# A helical minibinder on a protein-disulfide isomerase-like protein

The surface this binder covers combines a short, largely nonpolar loop with neighbouring helices that mix hydrophobic and charged side chains. It belongs to a protein-disulfide isomerase-like protein from Alphaproteobacteria, and the sequence shown may be just one domain.

Target: MKIDYRWAVAALALAVAGCGKQDATDTGAASNAASPATPAPDGKDWTETVVATPEGGFRMGNPDAPVKLVEYASLTCPHCADFSINGAPKLRDEYVRTGKVSWEFRTFVLNPVDVAVSLLASCQGEGPFFKLVEQTYAEQKNWGAQVSKIPNAEITRIQGLPENQQFGALATAAGMDQFYRARGLSKDKADQCLSDKANLDRLIAIRDRGANQDKITGTPSFLINGKLAEGAFDWNSLSAQLKTAVGS

Starting binder: MSKMTQYKLLEIMASQLEPEDRKEVNPILEQLKKAVDDGDDEEFKKKKKEFLTKFQIIRERRQRRARR

Backbone model:
Amino acid sequence: MKIDYRWAVAALALAVAGCGKQDATDTGAASNAASPATPAPDGKDWTETVVATPEGGFRMGNPDAPVKLVEYASLTCPHCADFSINGAPKLRDEYVRTGKVSWEFRTFVLNPVDVAVSLLASCQGEGPFFKLVEQTYAEQKNWGAQVSKIPNAEITRIQGLPENQQFGALATAAGMDQFYRARGLSKDKADQCLSDKANLDRLIAIRDRGANQDKITGTPSFLINGKLAEGAFDWNSLSAQLKTAVGS
Amino acid sequence: MSKMTQYKLLEIMASQLEPEDRKEVNPILEQLKKAVDDGDDEEFKKKKKEFLTKFQIIRERRQRRARR
């Protein structure tokens, strides 16, 4: 029993195919908890992986990233455009591509033009979303100038339309219907997205979450692993906190 | 579109205003919220027009200052 017990235990452990390590069989739980971020499949990089989130945003990157970055941003905010132009390429290339950080964009609408543009920017789904947002920010000064030139009489006329037609009329007055049409959005699909109650409700829900739950008081704002990144409002201030979060 | 949804869109519009300009519309927003809570559709319609008129005045005032 004593010596035979040692041999019998060892043989039984080998026969059970990895169950015999009484404490080692619990390596599955430790292995699962210690698993590193998953490399991007099949030669893709993580910047090409985009999914819609339950919160109504879009997330680029590794779904198992140890650092989950959320950006609340307005498409009409100049500071958000500055981050998109000067910061977002570095975020994408230095952090998201590595699989250590995932980046969720949550639209934080500030005005009715922001709603119209946001409905159009998401209208072609998750695949083109980040590229379209990048292009929207890159041209913000140009289409923003168009918005500022809309006559007050036209604003008054639009406000008198049925509410499900107001965002479409506003998009046309701003030239934003043509902007996204040039970028692959059909007129019929744009009209559907601009008048769809569920799409509008999604944007309002994102705004309510940001303001009331995540305590967003300005744009851009960032959450790192669910907590407001105090003092992060541009690339320099965000990247300092990202370096700490990833432990580099 | 529900009156609550319309109220939230007006509140979003106001949130972009400078604090001093926002003070001019905040009382109207409070009256709009009360009208929604009370189910007073006629008061809501009246105050929505008042809000939009005040907002337009603020926008025009800011545009004149920017042109100088």
């Amino acid at each position: 029993m004593k010596i035979d017990y040692r041999w019998a235990v060892a043989a039984l452990a080998l026969a059970v195919a990895g169950c015999g390590k009484q404490d080692a069989t619990d390596t599955g739980a430790a292995s699962n908890a210690a698993s590193p971020a998953t490399p991007a499949p099949d030669g893709k990089d993580w910047t090409e992986t985009v999914v819609a989130t339950p919160e109504g945003g879009f997330r680029m990157g590794n779904p198992d990233a140890p650092v989950k970055l959320v950006e609340y941003a307005s498409l009409t905010c100049p500071h958000c455009a500055d981050f998109s132009i000067n910061g977002a390429p570095k975020l994408r290339d230095e952090y998201v591509r590595t699989g250590k950080v995932s980046w969720e964009f949550r639209t934080f609408v500030l005005n009715p033009v922001d709603v119209a543009v946001s409905l159009l920017a998401s209208c072609q789904g998750e695949g083109p979303f980040f590229k379209l947002v990048e292009q929207t920010y890159a041209e913000q000064k140009n289409w923003g100038a168009q918005v500022s030139k809309i006559p007050n009489a036209e604003i008054t006329r639009i406000q008198g339309l049925p509410e499900n037609q107001q965002f479409g009329a506003l998009a046309t007055a701003a030239g934003m219907d043509q902007f996204y049409r040039a970028r692959g959005l059909s007129k019929d699909k744009a009209d559907q997205c601009l008048s769809d109650k569920a799409n509008l409700d999604r944007l309002i829900a994102i705004r309510d979450r940001g303001a009331n739950q995540d305590k967003i008081t300005g744009t851009p704002s960032f959450l790192i692993n669910g907590k407001l990144a105090e003092g992060a409002f541009d690339w320099n201030s965000l990247s300092a906190q990202l370096k700490t979060a990833v432990g580099s | 579109m529900s009156k609550m949804t319309q109220y939230k869109l007006l509140e979003i519009m106001a949130s972009q205003l400078e604090p001093e300009d926002r003070k001019e519309v905040n009382p109207i927003l409070e009256q709009l919220k009360k009208a929604v809570d009370d189910g007073d559709d006629e008061e809501f319609k009246k105050k929505k027009k008042e809000f939009l008129t005040k907002f337009q005045i603020i926008r025009e005032r800011r545009q004149r200052r920017a042109r100088r």

All structures and outcomes here are computed: a structure prediction model scores each interface, and nothing is measured by assay. Each design is made from, and compared with, the parent sequence, meaning the best one so far.

## Helix 1 against the target's loop and helices

The binder's first helix lies across target residues V109 to P112 and reaches F167, L200 and I204. Mutating its S15 to glycine, S15G, leaves computed binding about level. Serine hydrogen-bonds to the target's R207, while glycine makes no lasting contact, so that bond seems dispensable. The parent sequence stays.

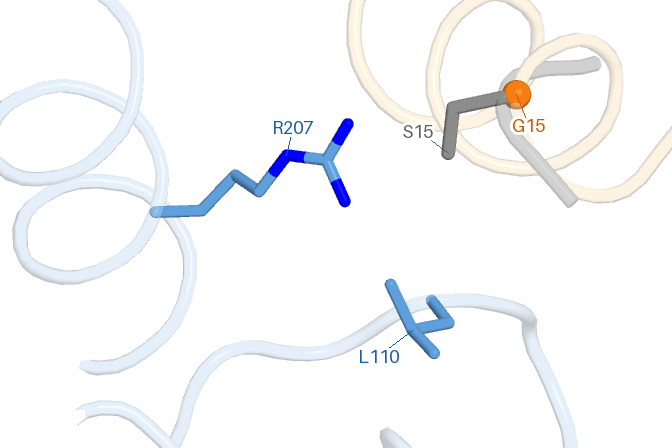
S15G near target L110 and R207, with the old side chain gray, the new one orange and target residues blue. These views use one predicted model apiece and draw its polar contacts as dashes; some don't hold up in repeat predictions, and the text doesn't count them.

S15Q is also predicted to bind about as well as the parent sequence, and is not kept. Glutamine only grazes R207. Elsewhere, binder I12 loses its packing on target V109 and binder Q63 gains a hydrogen bond to target N152, changes that may offset each other.

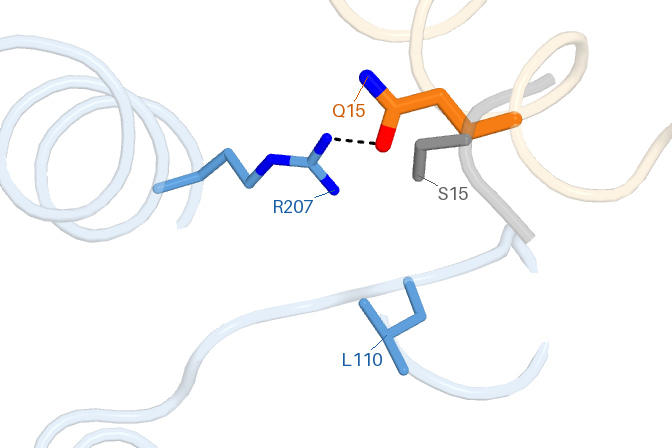
S15Q beside target L110 and R207.

L9D+I12N is predicted to impair binding and is dropped. In the parent sequence, L9 packs against target F167, L200 and I204, and I12 against V109, L110, N111 and R207. The model cannot place the mutant with confidence. Burying a charge and an amide on mostly greasy surface is probably costly, though the pair does not reveal which matters more.

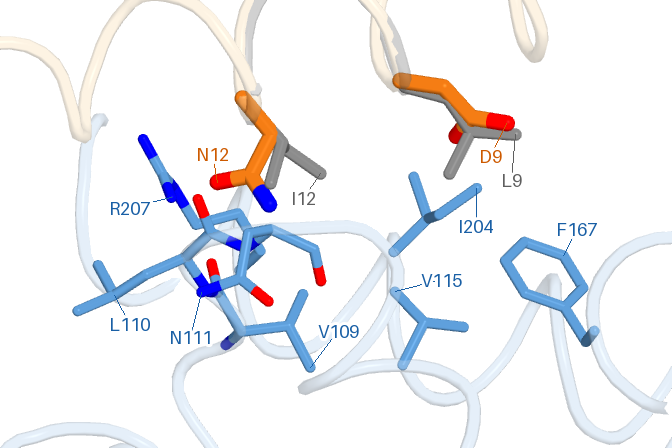
L9D+I12N laid onto the earlier pose, with target V109, L110, N111, V115, F167, I204 and R207.

With Q6Y, computed binding goes up. Glutamine packs against the target's E163 and hydrogen-bonds to it; tyrosine keeps the packing and bonds to Q166 instead. Its ring may cover the nonpolar stem of E163 more effectively. This design becomes the parent sequence.

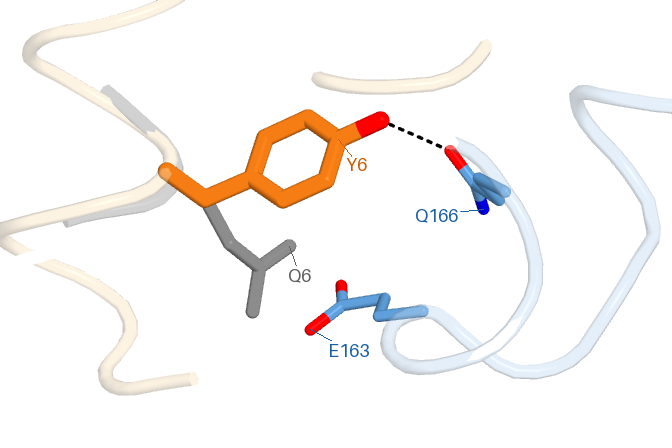
Q6Y with target E163 and Q166.

## Helix 3 along the target

L52M is a far poorer predicted binder and is discarded. The binder's L52 rests on the target's Q159, and with methionine there is no reliable pose. Both residues are hydrophobic, so leucine's compact, branched shape may be what counts.

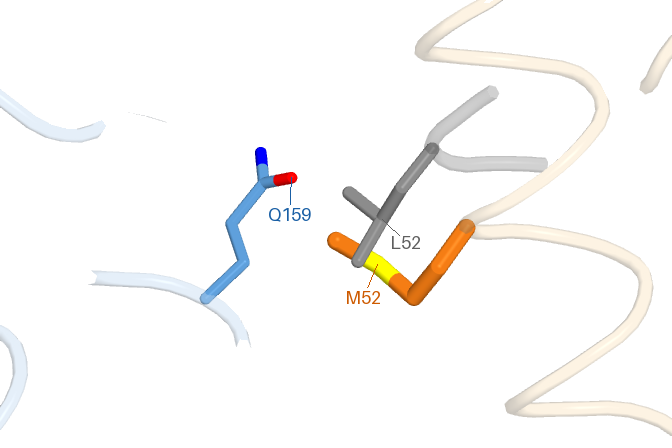
L52M beside target Q159.

L52Q is likewise predicted to bind much worse, and leucine stays. Glutamine could in principle hydrogen-bond to Q159, but the placement again becomes uncertain. Both replacements are longer, unbranched and more flexible, which supports the shape argument.

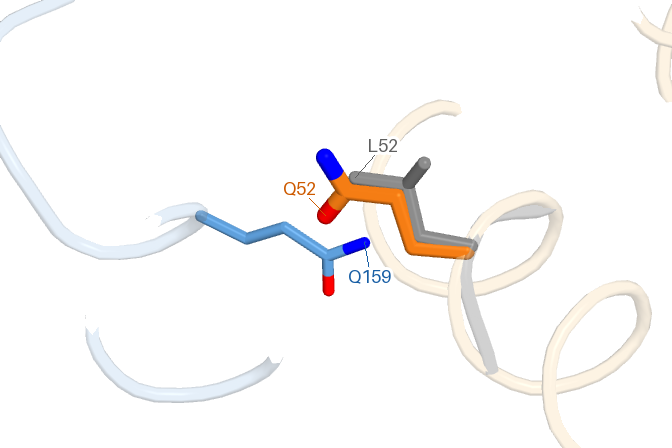
L52Q laid onto the earlier pose, with target Q159.

Further along this helix, R62M is superior by the score and is carried forward. Arginine has no steady partner, whereas methionine brushes A10 and L14 in the hydrophobic stretch near the target's N-terminus. An uncharged side chain plausibly suits that setting, although such light contacts explain little.

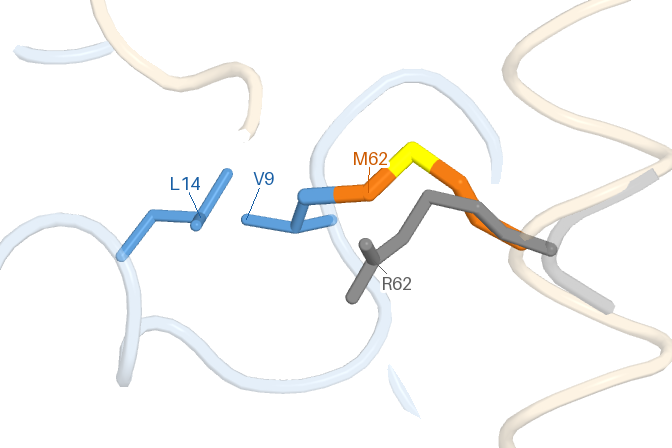
R62M with target V9 and L14, the old binder laid onto the new pose.

## The end of helix 1 and its surroundings

E18L, in the binder's loop after helix 1, makes little difference to computed binding and is not adopted. Glutamate packs against the target's L14. Leucine, although seemingly the better chemical match, makes no stable contact.

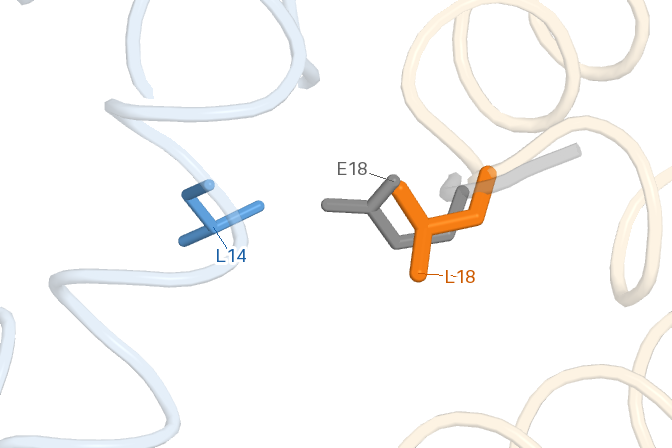
E18L near target L14.

L10K+S15T is predicted to improve binding and becomes the parent sequence. Neither leucine nor lysine at position 10 holds a target contact, and threonine keeps serine's hydrogen bond to R207. The contacts therefore do not explain the gain, and neither mutation can be credited alone.

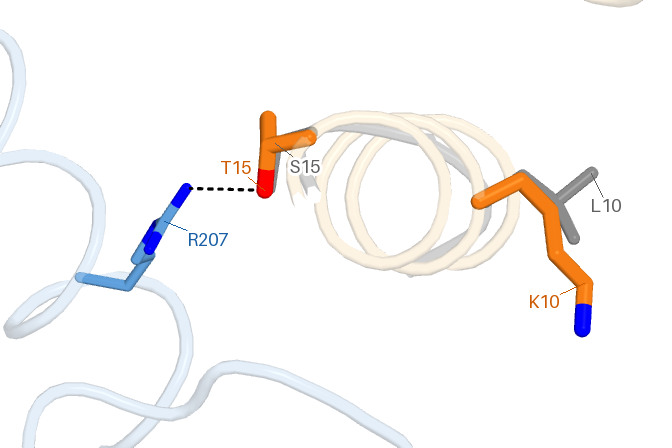
L10K+S15T with target R207.

Q16E sends computed binding sharply down, so glutamine stays. Q16 packs on the target's L110; glutamate instead packs on and hydrogen-bonds to N111, while binder T15 loses its bond to R207. A new hydrogen bond may not repay the lost packing and the cost of putting a charge beside this largely nonpolar loop.

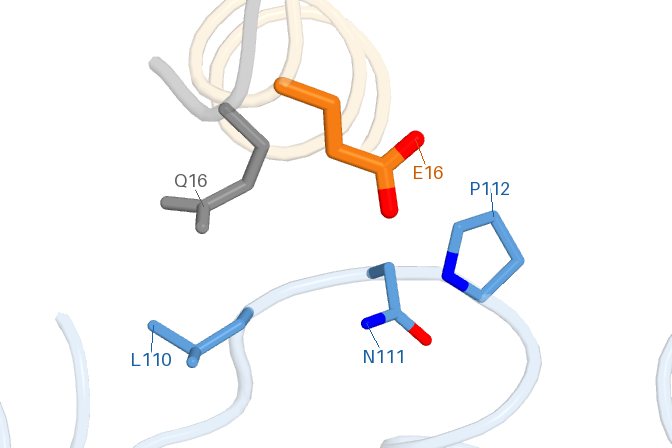
Q16E with target L110, N111 and P112.

Q56N, on neighbouring helix 3, gives a better predicted binder and is retained. Glutamine makes only glancing contact with target T156, while asparagine hydrogen-bonds to Q159. Being one carbon shorter probably puts the amide at a more useful distance.

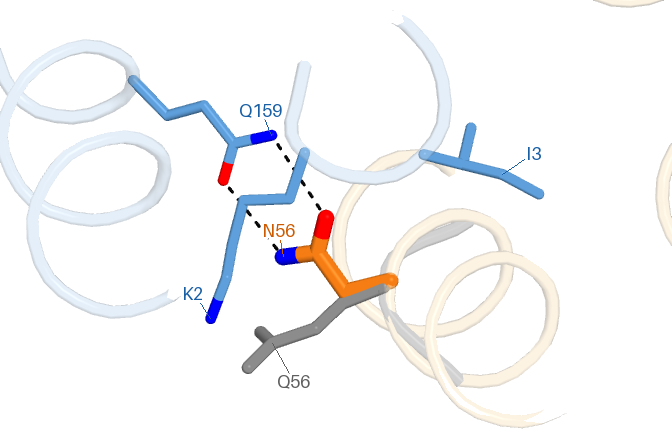
Q56N with target K2, I3 and Q159, the old binder laid onto the new pose.

Back in the binder's loop, L17W is far inferior by the score and is set aside. Leucine lightly touches the target's W7, but tryptophan finds no steady partner. Helix 3's contacts also change: binder F55 gains packing on target Q159 and binder R59 a hydrogen bond to target T156, while N56 loses its bond to Q159. The bulky ring may disturb how the binder sits.

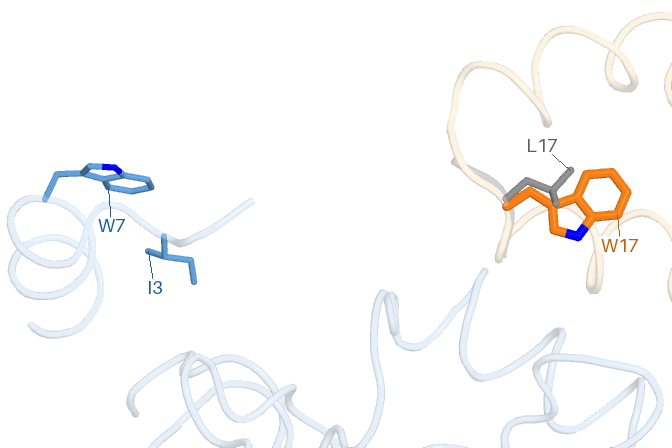
L17W near target I3 and W7.

E18L, made in the current parent sequence, is predicted to bind much worse and is not kept. E18 has no steady target contact here, yet with leucine the model no longer settles on a trustworthy pose. The same mutation was neutral before L10K, S15T and Q56N, so its effect appears to depend on the surrounding sequence.

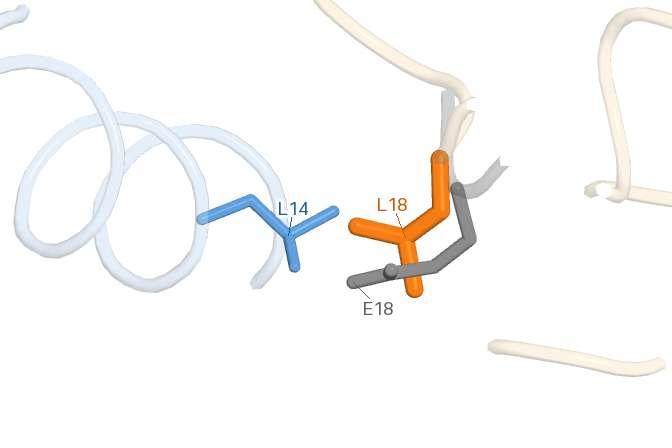
E18L laid onto the earlier pose, with target L14.

## Helix 1 and the adjoining loop

Y6L leaves computed binding essentially unchanged, and tyrosine is retained. Leucine also packs on the target's E163, though the binder shifts. This suggests that nonpolar coverage matters more here than tyrosine's hydroxyl group.

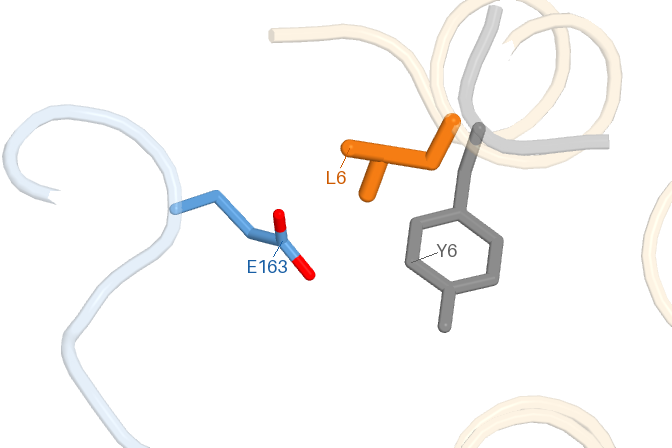
Y6L against target E163.

E18A is predicted to impair binding severely and is dropped. As with leucine in this background, the pose becomes uncertain. Target contacts offer no explanation; glutamate may help to maintain the binder's own loop or charge balance in this sequence.

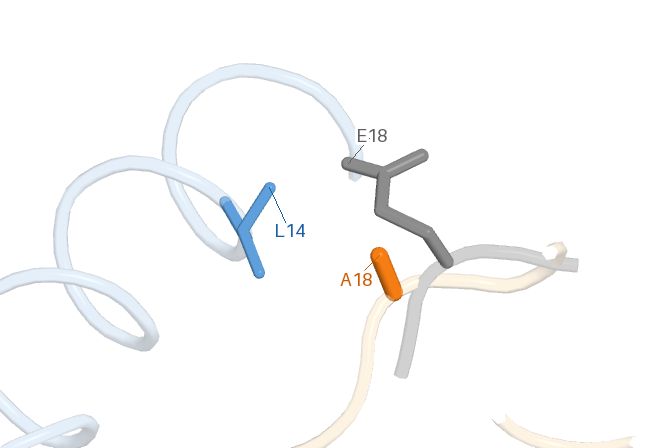
E18A laid onto the earlier pose, with target L14.

For Y6W+I12A, computed binding goes down steeply, and the parent sequence stands. Tryptophan only skims E163, where tyrosine packs. Alanine keeps isoleucine's contact with R207 but loses V109 and L110. The binder shifts, bringing its T5 onto target I204 and its L9 onto N111 and P112. Lost loop packing is a plausible cause, but the two mutations cannot be separated.

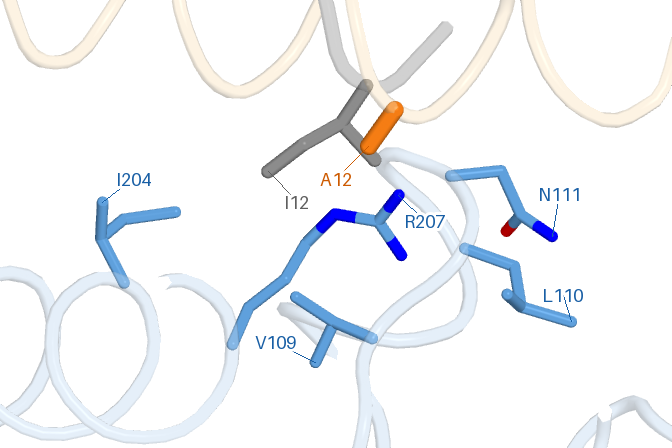
I12A with target V109, L110, N111, I204 and R207.

## What the surface asks of a binder

The best design carries Q6Y+L10K+S15T+Q56N+R62M. It is predicted to bind far better than the starting sequence, with a confidently modelled interface.

Final binder: MSKMTYYKLKEIMATQLEPEDRKEVNPILEQLKKAVDDGDDEEFKKKKKEFLTKFNIIRERMQRRARR

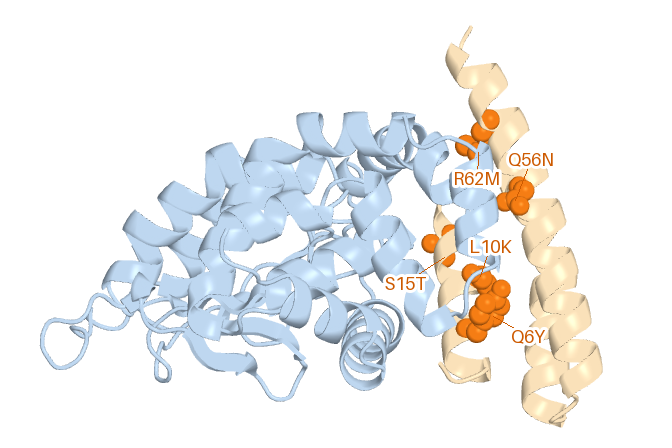
The whole final complex, with the target pale blue, the binder pale orange and side chains that differ from the start as orange spheres.

On helix 1, the predictions favor substantial hydrophobic side chains: binder L9 on target F167, I12 on V109 and L110, and M13 on P112. Tyrosine or leucine at position 6 covers E163, and neutral Q16 rests on L110. Salt bridges join binder K8 to target D208 and binder K48 to target E163, although these, like M13, are untested by mutation. Position 15 appears tolerant.

On helix 3, they favor leucine at 52 and asparagine at 56, both meeting target Q159, and methionine at 62, which packs on target W7 in the final model. Binder F55, R59 and Q63 extend the interface over the target's D4, I3, I155 and N152.

The predictions argue against making positions 9 and 12 polar together, pairing tryptophan at 6 with alanine at 12, or placing glutamate at 16, tryptophan at 17, or methionine or glutamine at 52. In the final sequence they also favor keeping E18, even though it has no steady contact with the target.